Engineer: What surface does the binder cover on this target, a C2H2-type domain-containing protein from Micromonospora?

Analyst: A sheet face mixing arginines with hydrophobic side chains, plus neighbouring loops and a short helical stretch. Every structure and binding effect here is computed, not measured.

Engineer: The target sequence is MSAMRHTIRPFGVTAHPEWCAPDRCGYLVPPVMAHMARRHRGQMHRVGDSRASGVVATYLIAADGLGPMVGVHATCRAGNTWAELTLPQAADLAEHLLGLLEQAAGDQGADDE

The starting binder, a 94-residue minibinder, is GFRRELQRLNRRVQRAMDRIIRDLDNERAARDILDLFGQIRRLFREFGMPDFADFFDQLDRSARRAMRDPENQLDLYMIISRDSYNYVRGVLAL

Predicted complex (target, then binder):
Amino acid sequence: MSAMRHTIRPFGVTAHPEWCAPDRCGYLVPPVMAHMARRHRGQMHRVGDSRASGVVATYLIAADGLGPMVGVHATCRAGNTWAELTLPQAADLAEHLLGLLEQAAGDQGADDE
Amino acid sequence: GFRRELQRLNRRVQRAMDRIIRDLDNERAARDILDLFGQIRRLFREFGMPDFADFFDQLDRSARRAMRDPENQLDLYMIISRDSYNYVRGVLAL
């Protein structure tokens, strides 16, 4: 319980996950705030067009020393917002998205008699 | 006092972030973001919280990097918008 244990990695120095992108990774904050702002963050994968339908960005994100979550950040002309999903929640979202694609394909069956 | 002023500054930051995310060439929004980060740093220092102000020094550097990096600019502004919001909410929850 020394001060050294509270500062073992004082500046973006905790062991970075293999997926962590250095230019996206969070910064050191006061110890009481570490869980709120300092997060390892992977490359962001964007779909959409910010000038038209909007953008959805997804990425891995983890508080220092914890397992990953999936960050989802949406932007459009009305604003921007974000959520963090647990891995099971992200899996559910992926299944829902695939289901919607299957539903749309069924509605467009040309030879559906 | 402190909490009310921090909340007010946070709302202004988020509105400026929304403007720059909608129009990456909006130089006035870029200046507003940096000025607001300065105001938040001064507020923390006035109330004897210099360690808390240092986070906004880091965000200022990240914003300036975004302003000169068109390829990564949108990603960096998204990160800055989220991280500044969450940090302020965390401070207010103490």

Each mutant is compared with its parent, the best design so far. Ile21, in the binder's first helix, rests against target Thr75 and Asn80. True or false: I21M weakens predicted binding.

Analyst: True, greatly. The mutant has no reliable pose. Compact, branched isoleucine probably fits here better than long, flexible methionine.

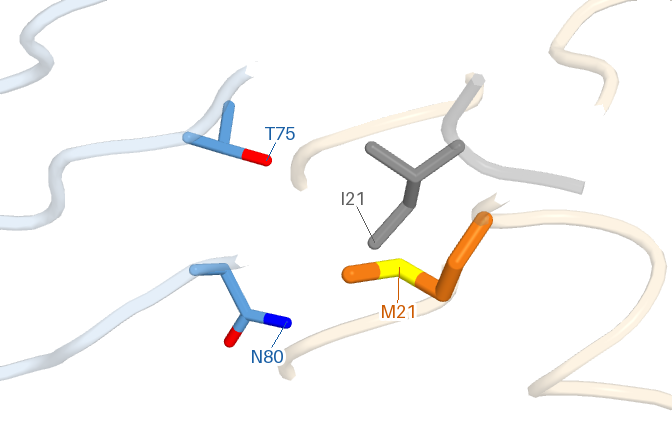
I21M beside target Thr75 and Asn80, with the old side chain gray, the new one orange and target residues blue. Here and below, any dashes link polar atoms that lie close in one sampled model; some don't hold up in repeat predictions, and the text doesn't count them.

Engineer: Binder Asp51, in helix three, grazes target Pro30. Binder Arg82, in helix four, contacts target Trp82 and pairs with Glu84, close to Arg39 and Arg41. How is predicted binding affected by D51S with R82G?

Analyst: Very negatively, with no dependable placement. Glycine removes a side chain and may loosen the helix, but the two changes can't be separated.

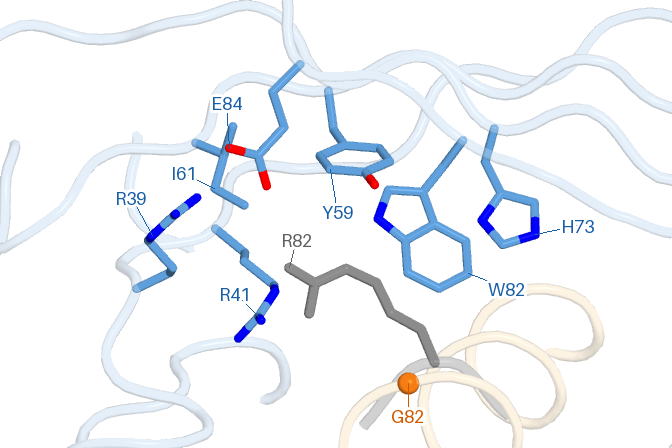
R82G near target Arg39, Arg41, Trp82 and Glu84.

Engineer: Binder Asp75, in helix four, touches target Met44 and forms salt bridges with Arg24 and Arg46. How would D75L change the modelled interaction?

Analyst: It would weaken it severely, leaving the pose uncertain. Leucine presumably deprives both arginines of their countercharge.

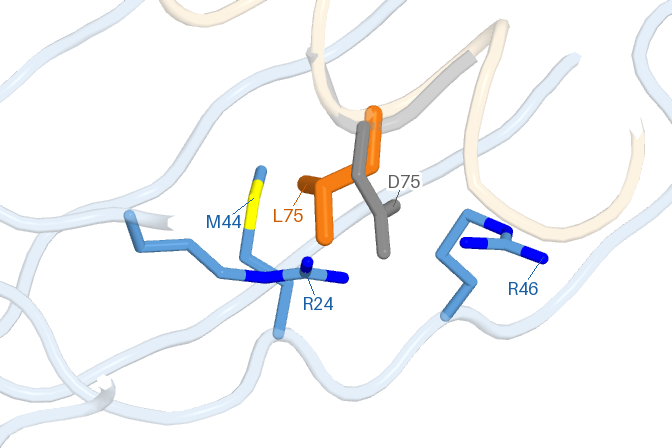
D75L overlaid on the parent's pose, with target Arg24, Met44 and Arg46.

Engineer: Binder Val91, late in helix four, leans on target Met33. What is the net predicted effect of V91R?

Analyst: A large loss, with no convincing complex. A long, charged side chain likely suits this hydrophobic contact poorly.

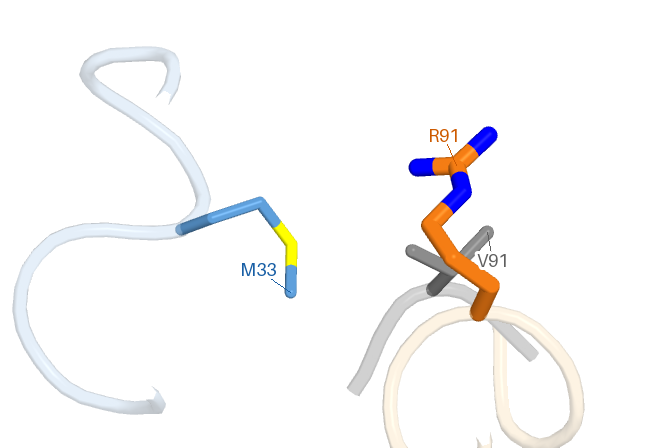
V91R overlaid on the parent's pose, with target Met33.

Engineer: Binder Tyr87, a turn earlier, also touches target Met33. With Y87V, would the binder be expected to hold more firmly?

Analyst: No, far less firmly, and without a settled pose. Valine may be too short to reach, and its branching is unfavourable in helices.

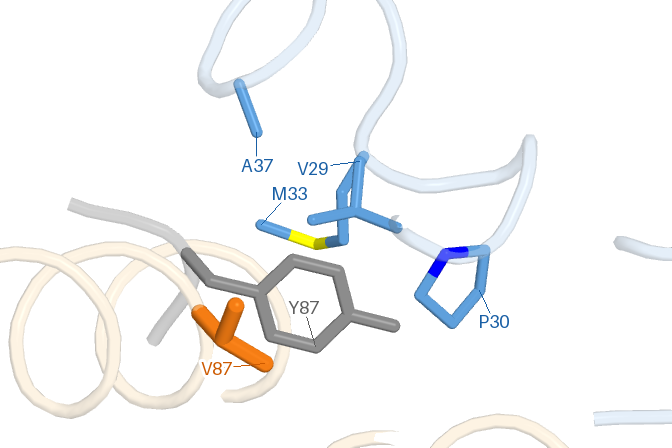
Y87V near target Val29, Pro30 and Met33.

Engineer: Binder Arg22, in the loop after helix one, lies against target Arg77. Binder Gly38, in helix two, has no lasting target contact. Would R22P with G38A give me a better predicted binder?

Analyst: Yes, and this becomes the parent. Pro22 still meets target Arg77, while Ala38 stays off the interface. Proline may stiffen the loop and remove a repulsive charge, and alanine may steady its helix, but neither can be credited alone.

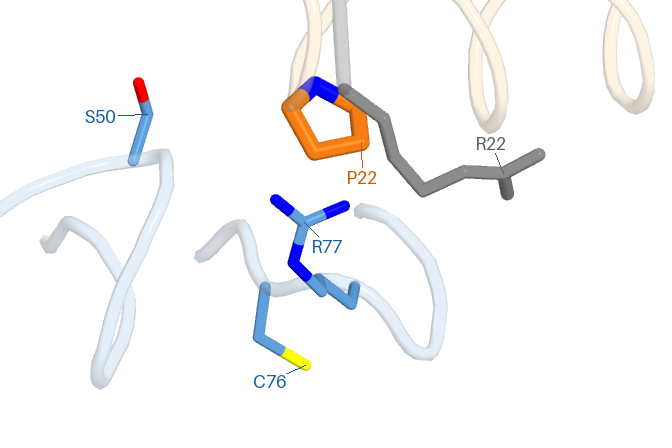
R22P beside target Cys76 and Arg77.

Engineer: Binder Phe52, in helix three, sits on target Pro30, Val32 and Met33. True or false: F52H lowers predicted affinity.

Analyst: True, sharply. No trustworthy pose emerges. Histidine is probably too polar for this greasy patch.

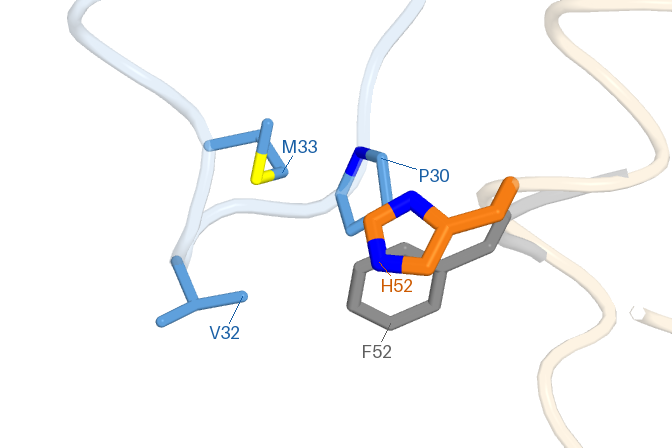
F52H overlaid on the parent's pose, with target Pro30, Val32 and Met33.

Engineer: Binder Asn86, in helix four, only brushes target Met36 and Trp82. How does N86D affect predicted binding?

Analyst: Positively, so it is carried forward. Asp86 forms a salt bridge with target Arg39, and binder Ser62 gains a hydrogen bond to target Tyr27. The new charge pair is the likeliest reason.

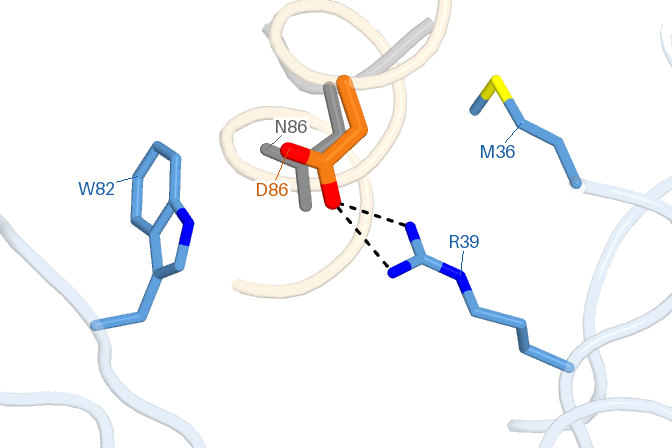
N86D among target Met36, Arg39 and Trp82.

Engineer: In this parent, binder Arg82 hydrogen-bonds to target Tyr59, touches Trp82 and pairs with Glu84, still near Arg39 and Arg41. What would R82Q do to the modelled interaction?

Analyst: It would strengthen it, giving a new parent. Gln82 keeps the contacts with target Tyr59 and Trp82 and adds His73. Relief from the two nearby target arginines apparently outweighs the lost salt bridge.

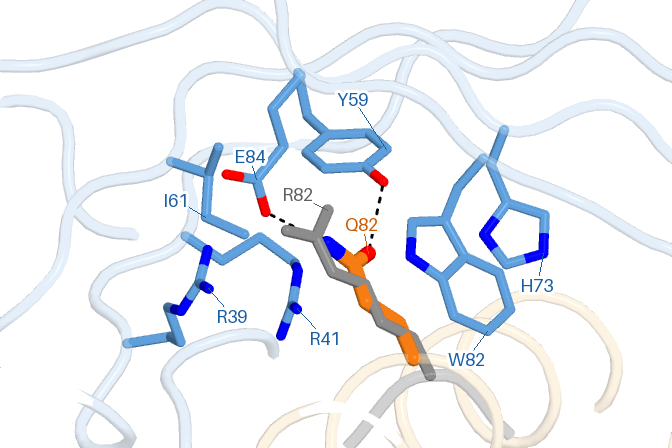
R82Q among target Arg39, Arg41, Tyr59, His73, Trp82 and Glu84.

Engineer: Starting from that glutamine, with its bond to target Tyr59 and contacts with His73 and Trp82, what is the net predicted effect of Q82F?

Analyst: A heavy loss, with no credible placement. Phenylalanine can't make that hydrogen bond, and its rigid ring may crowd the site.

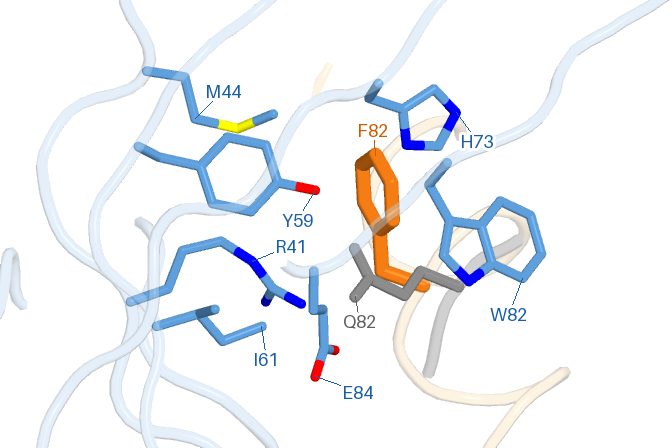
Q82F overlaid on the parent's pose, with target Tyr59, His73 and Trp82.

Engineer: Binder Asn10, in helix one, makes no consistent target contact, and Ile21 still meets target Thr75 and Asn80. Would N10D with I21M be expected to grip more firmly?

Analyst: No, much less firmly, and the pose is unresolved. I21M did this alone earlier, so it is the likelier cause.

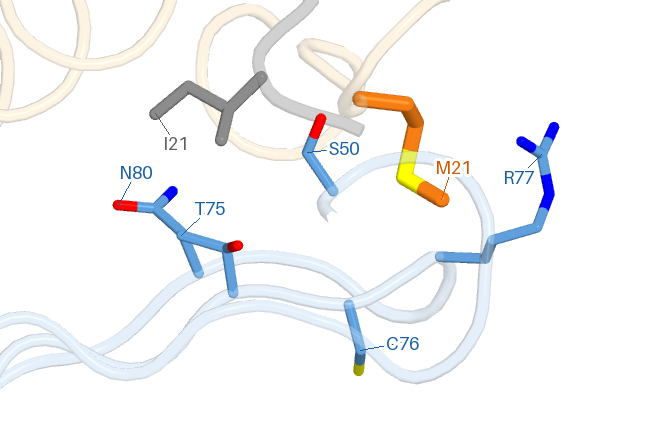
I21M overlaid on the parent's pose, with target Thr75 and Asn80.

Engineer: Binder Asp75 bridges target Arg24 and Arg46, while Ser81, on the same helix, hydrogen-bonds to target Asn80. Would ordering D75M with S81N get me a better predicted binder?

Analyst: No, a far worse one. Met75 touches target Arg24 and Met44, and Asn81 keeps the hydrogen bond, but both salt bridges go. So do the bonds from binder Ser62 to target Tyr27 and binder Asn72 to target Arg24. The missing charge is my suspect, though S81N may contribute.

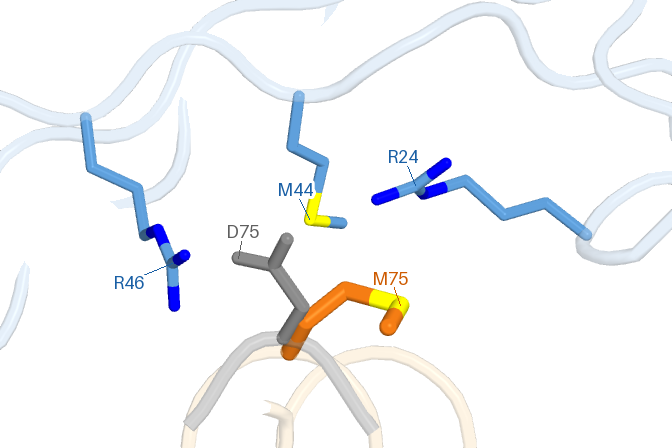
D75M beside target Arg24, Met44 and Arg46.

Engineer: True or false: with D75N at that same salt-bridging position, the binder is predicted to bind less well than the parent.

Analyst: True, much less well. Asn75 hydrogen-bonds to target Arg24 and touches Met44, but forms no salt bridges, and binder Asn72 loses its bond to target Arg24. Since asparagine is nearly aspartate's shape, charge appears to be what matters.

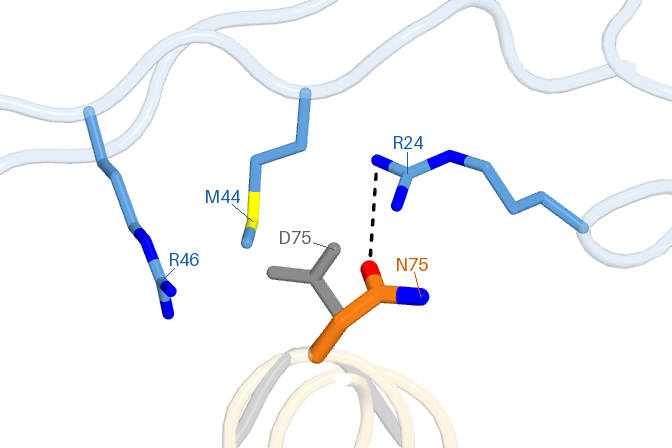
D75N beside target Arg24, Met44 and Arg46.

Engineer: How is predicted binding affected by D75L in the present parent, where Asp75 contacts those same target arginines and Met44?

Analyst: Very negatively, again with no reliable pose. The gains elsewhere seemingly can't compensate for losing this charge.

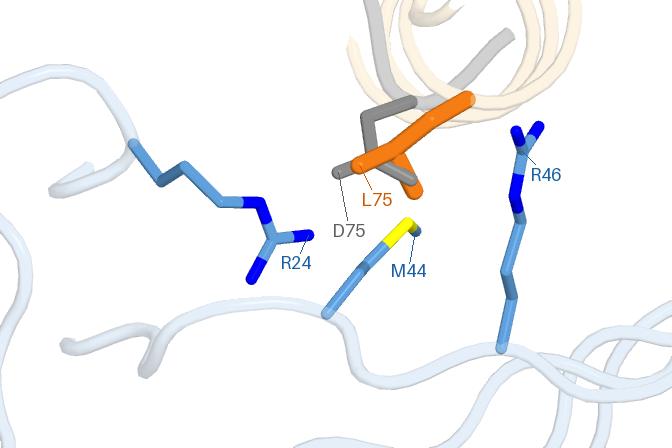
D75L near target Arg24, Met44 and Arg46.

Engineer: Back to binder Phe52, on target Pro30, Val32 and Met33. How would F52W alter the computed interaction?

Analyst: It would weaken it drastically, leaving no clear placement. Tryptophan may be too bulky. Together with histidine, it suggests that aromaticity alone isn't enough.

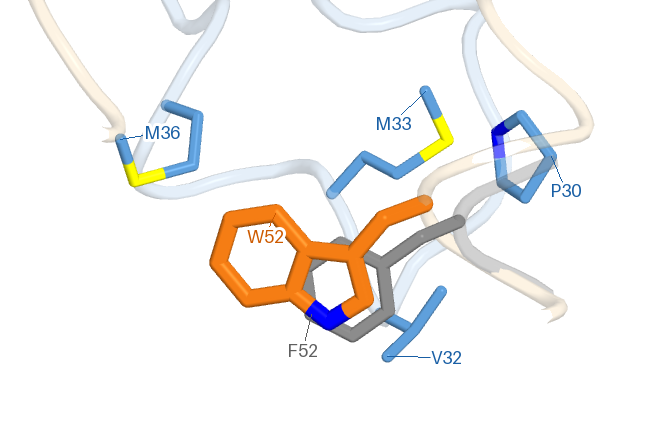
F52W near target Pro30, Val32, Met33 and Met36.

Engineer: Binder Tyr87 now covers target Val29, Pro30 and Met33. What is the net predicted effect of Y87L?

Analyst: Essentially none, so the parent stays. Leu87 keeps only target Met33, which binder Val91 stops touching. The thinner contacts don't explain the tie, but leucine reaches farther than valine and suits helices better.

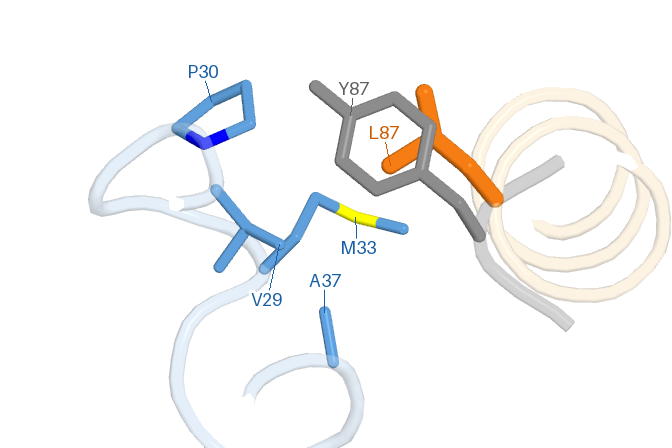
Y87L near target Val29, Pro30 and Met33.

Engineer: Binder Asp25, in a loop, pairs with target Arg51, and Tyr87 has those same three contacts. With D25S and Y87F, would the modelled hold be firmer?

Analyst: No, about as firm, and neither change is kept. Ser25 has no lasting contact, while Phe87 retains all three. The salt bridge and tyrosine's hydroxyl both look dispensable, unless their effects cancel.

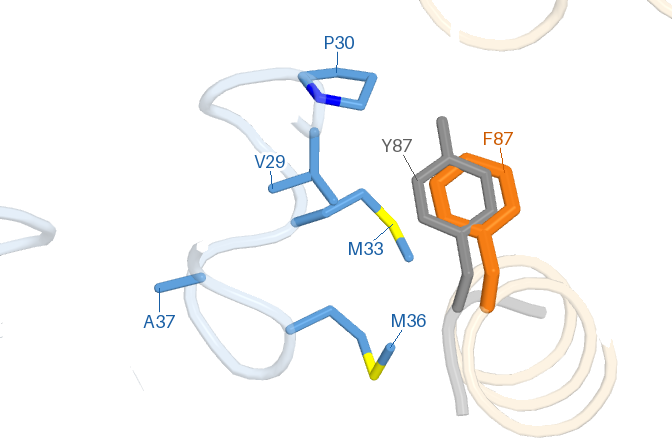
Y87F near target Val29, Pro30 and Met33.

Engineer: Binder Asp51 just skims target Pro30. Would D51I give me a better predicted binder?

Analyst: No, an equivalent one, so Asp51 stays. Ile51 hardly reaches target Pro30 either, suggesting a tolerant edge position. That also points toward R82G as the trouble in the earlier pair.

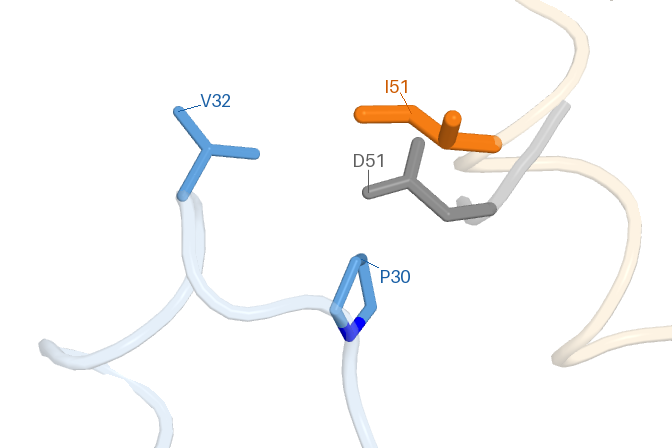
D51I near target Pro30 and Val32.

Engineer: Which design is best overall?

Analyst: The one carrying R22P, G38A, N86D and R82Q. It is predicted to bind far better than the start, with a confidently modelled interface.

Its sequence is GFRRELQRLNRRVQRAMDRIIPDLDNERAARDILDLFAQIRRLFREFGMPDFADFFDQLDRSARRAMRDPENQLDLYMIISQDSYDYVRGVLAL

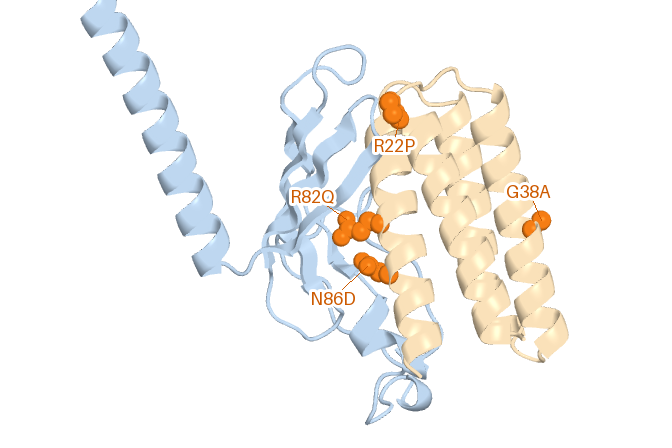
The final complex, with the target pale blue, the binder pale orange and side chains that differ from the start as orange spheres.

Engineer: What does this target want from a binder?

Analyst: The predictions favor acids on helix four facing the target's arginines: Asp75 for Arg24 and Arg46, and Asp86 for Arg39. Binder Asp83 pairs with target Arg41 too, though it is never varied. At binder position 82 they favor neutral, polar glutamine, bonded to target Tyr59.

Around target Met33, they favor well-sized hydrophobic side chains: Phe52, Val91, and tyrosine, phenylalanine or leucine at 87. Across the interface, they favor binder Ile21 against target Thr75 and Asn80, with Pro22 and Ala38 supported only as a pair.

They argue against removing the charge at binder position 75, and against methionine at 21, histidine or tryptophan at 52, valine at 87, arginine at 91, and phenylalanine or probably glycine at 82.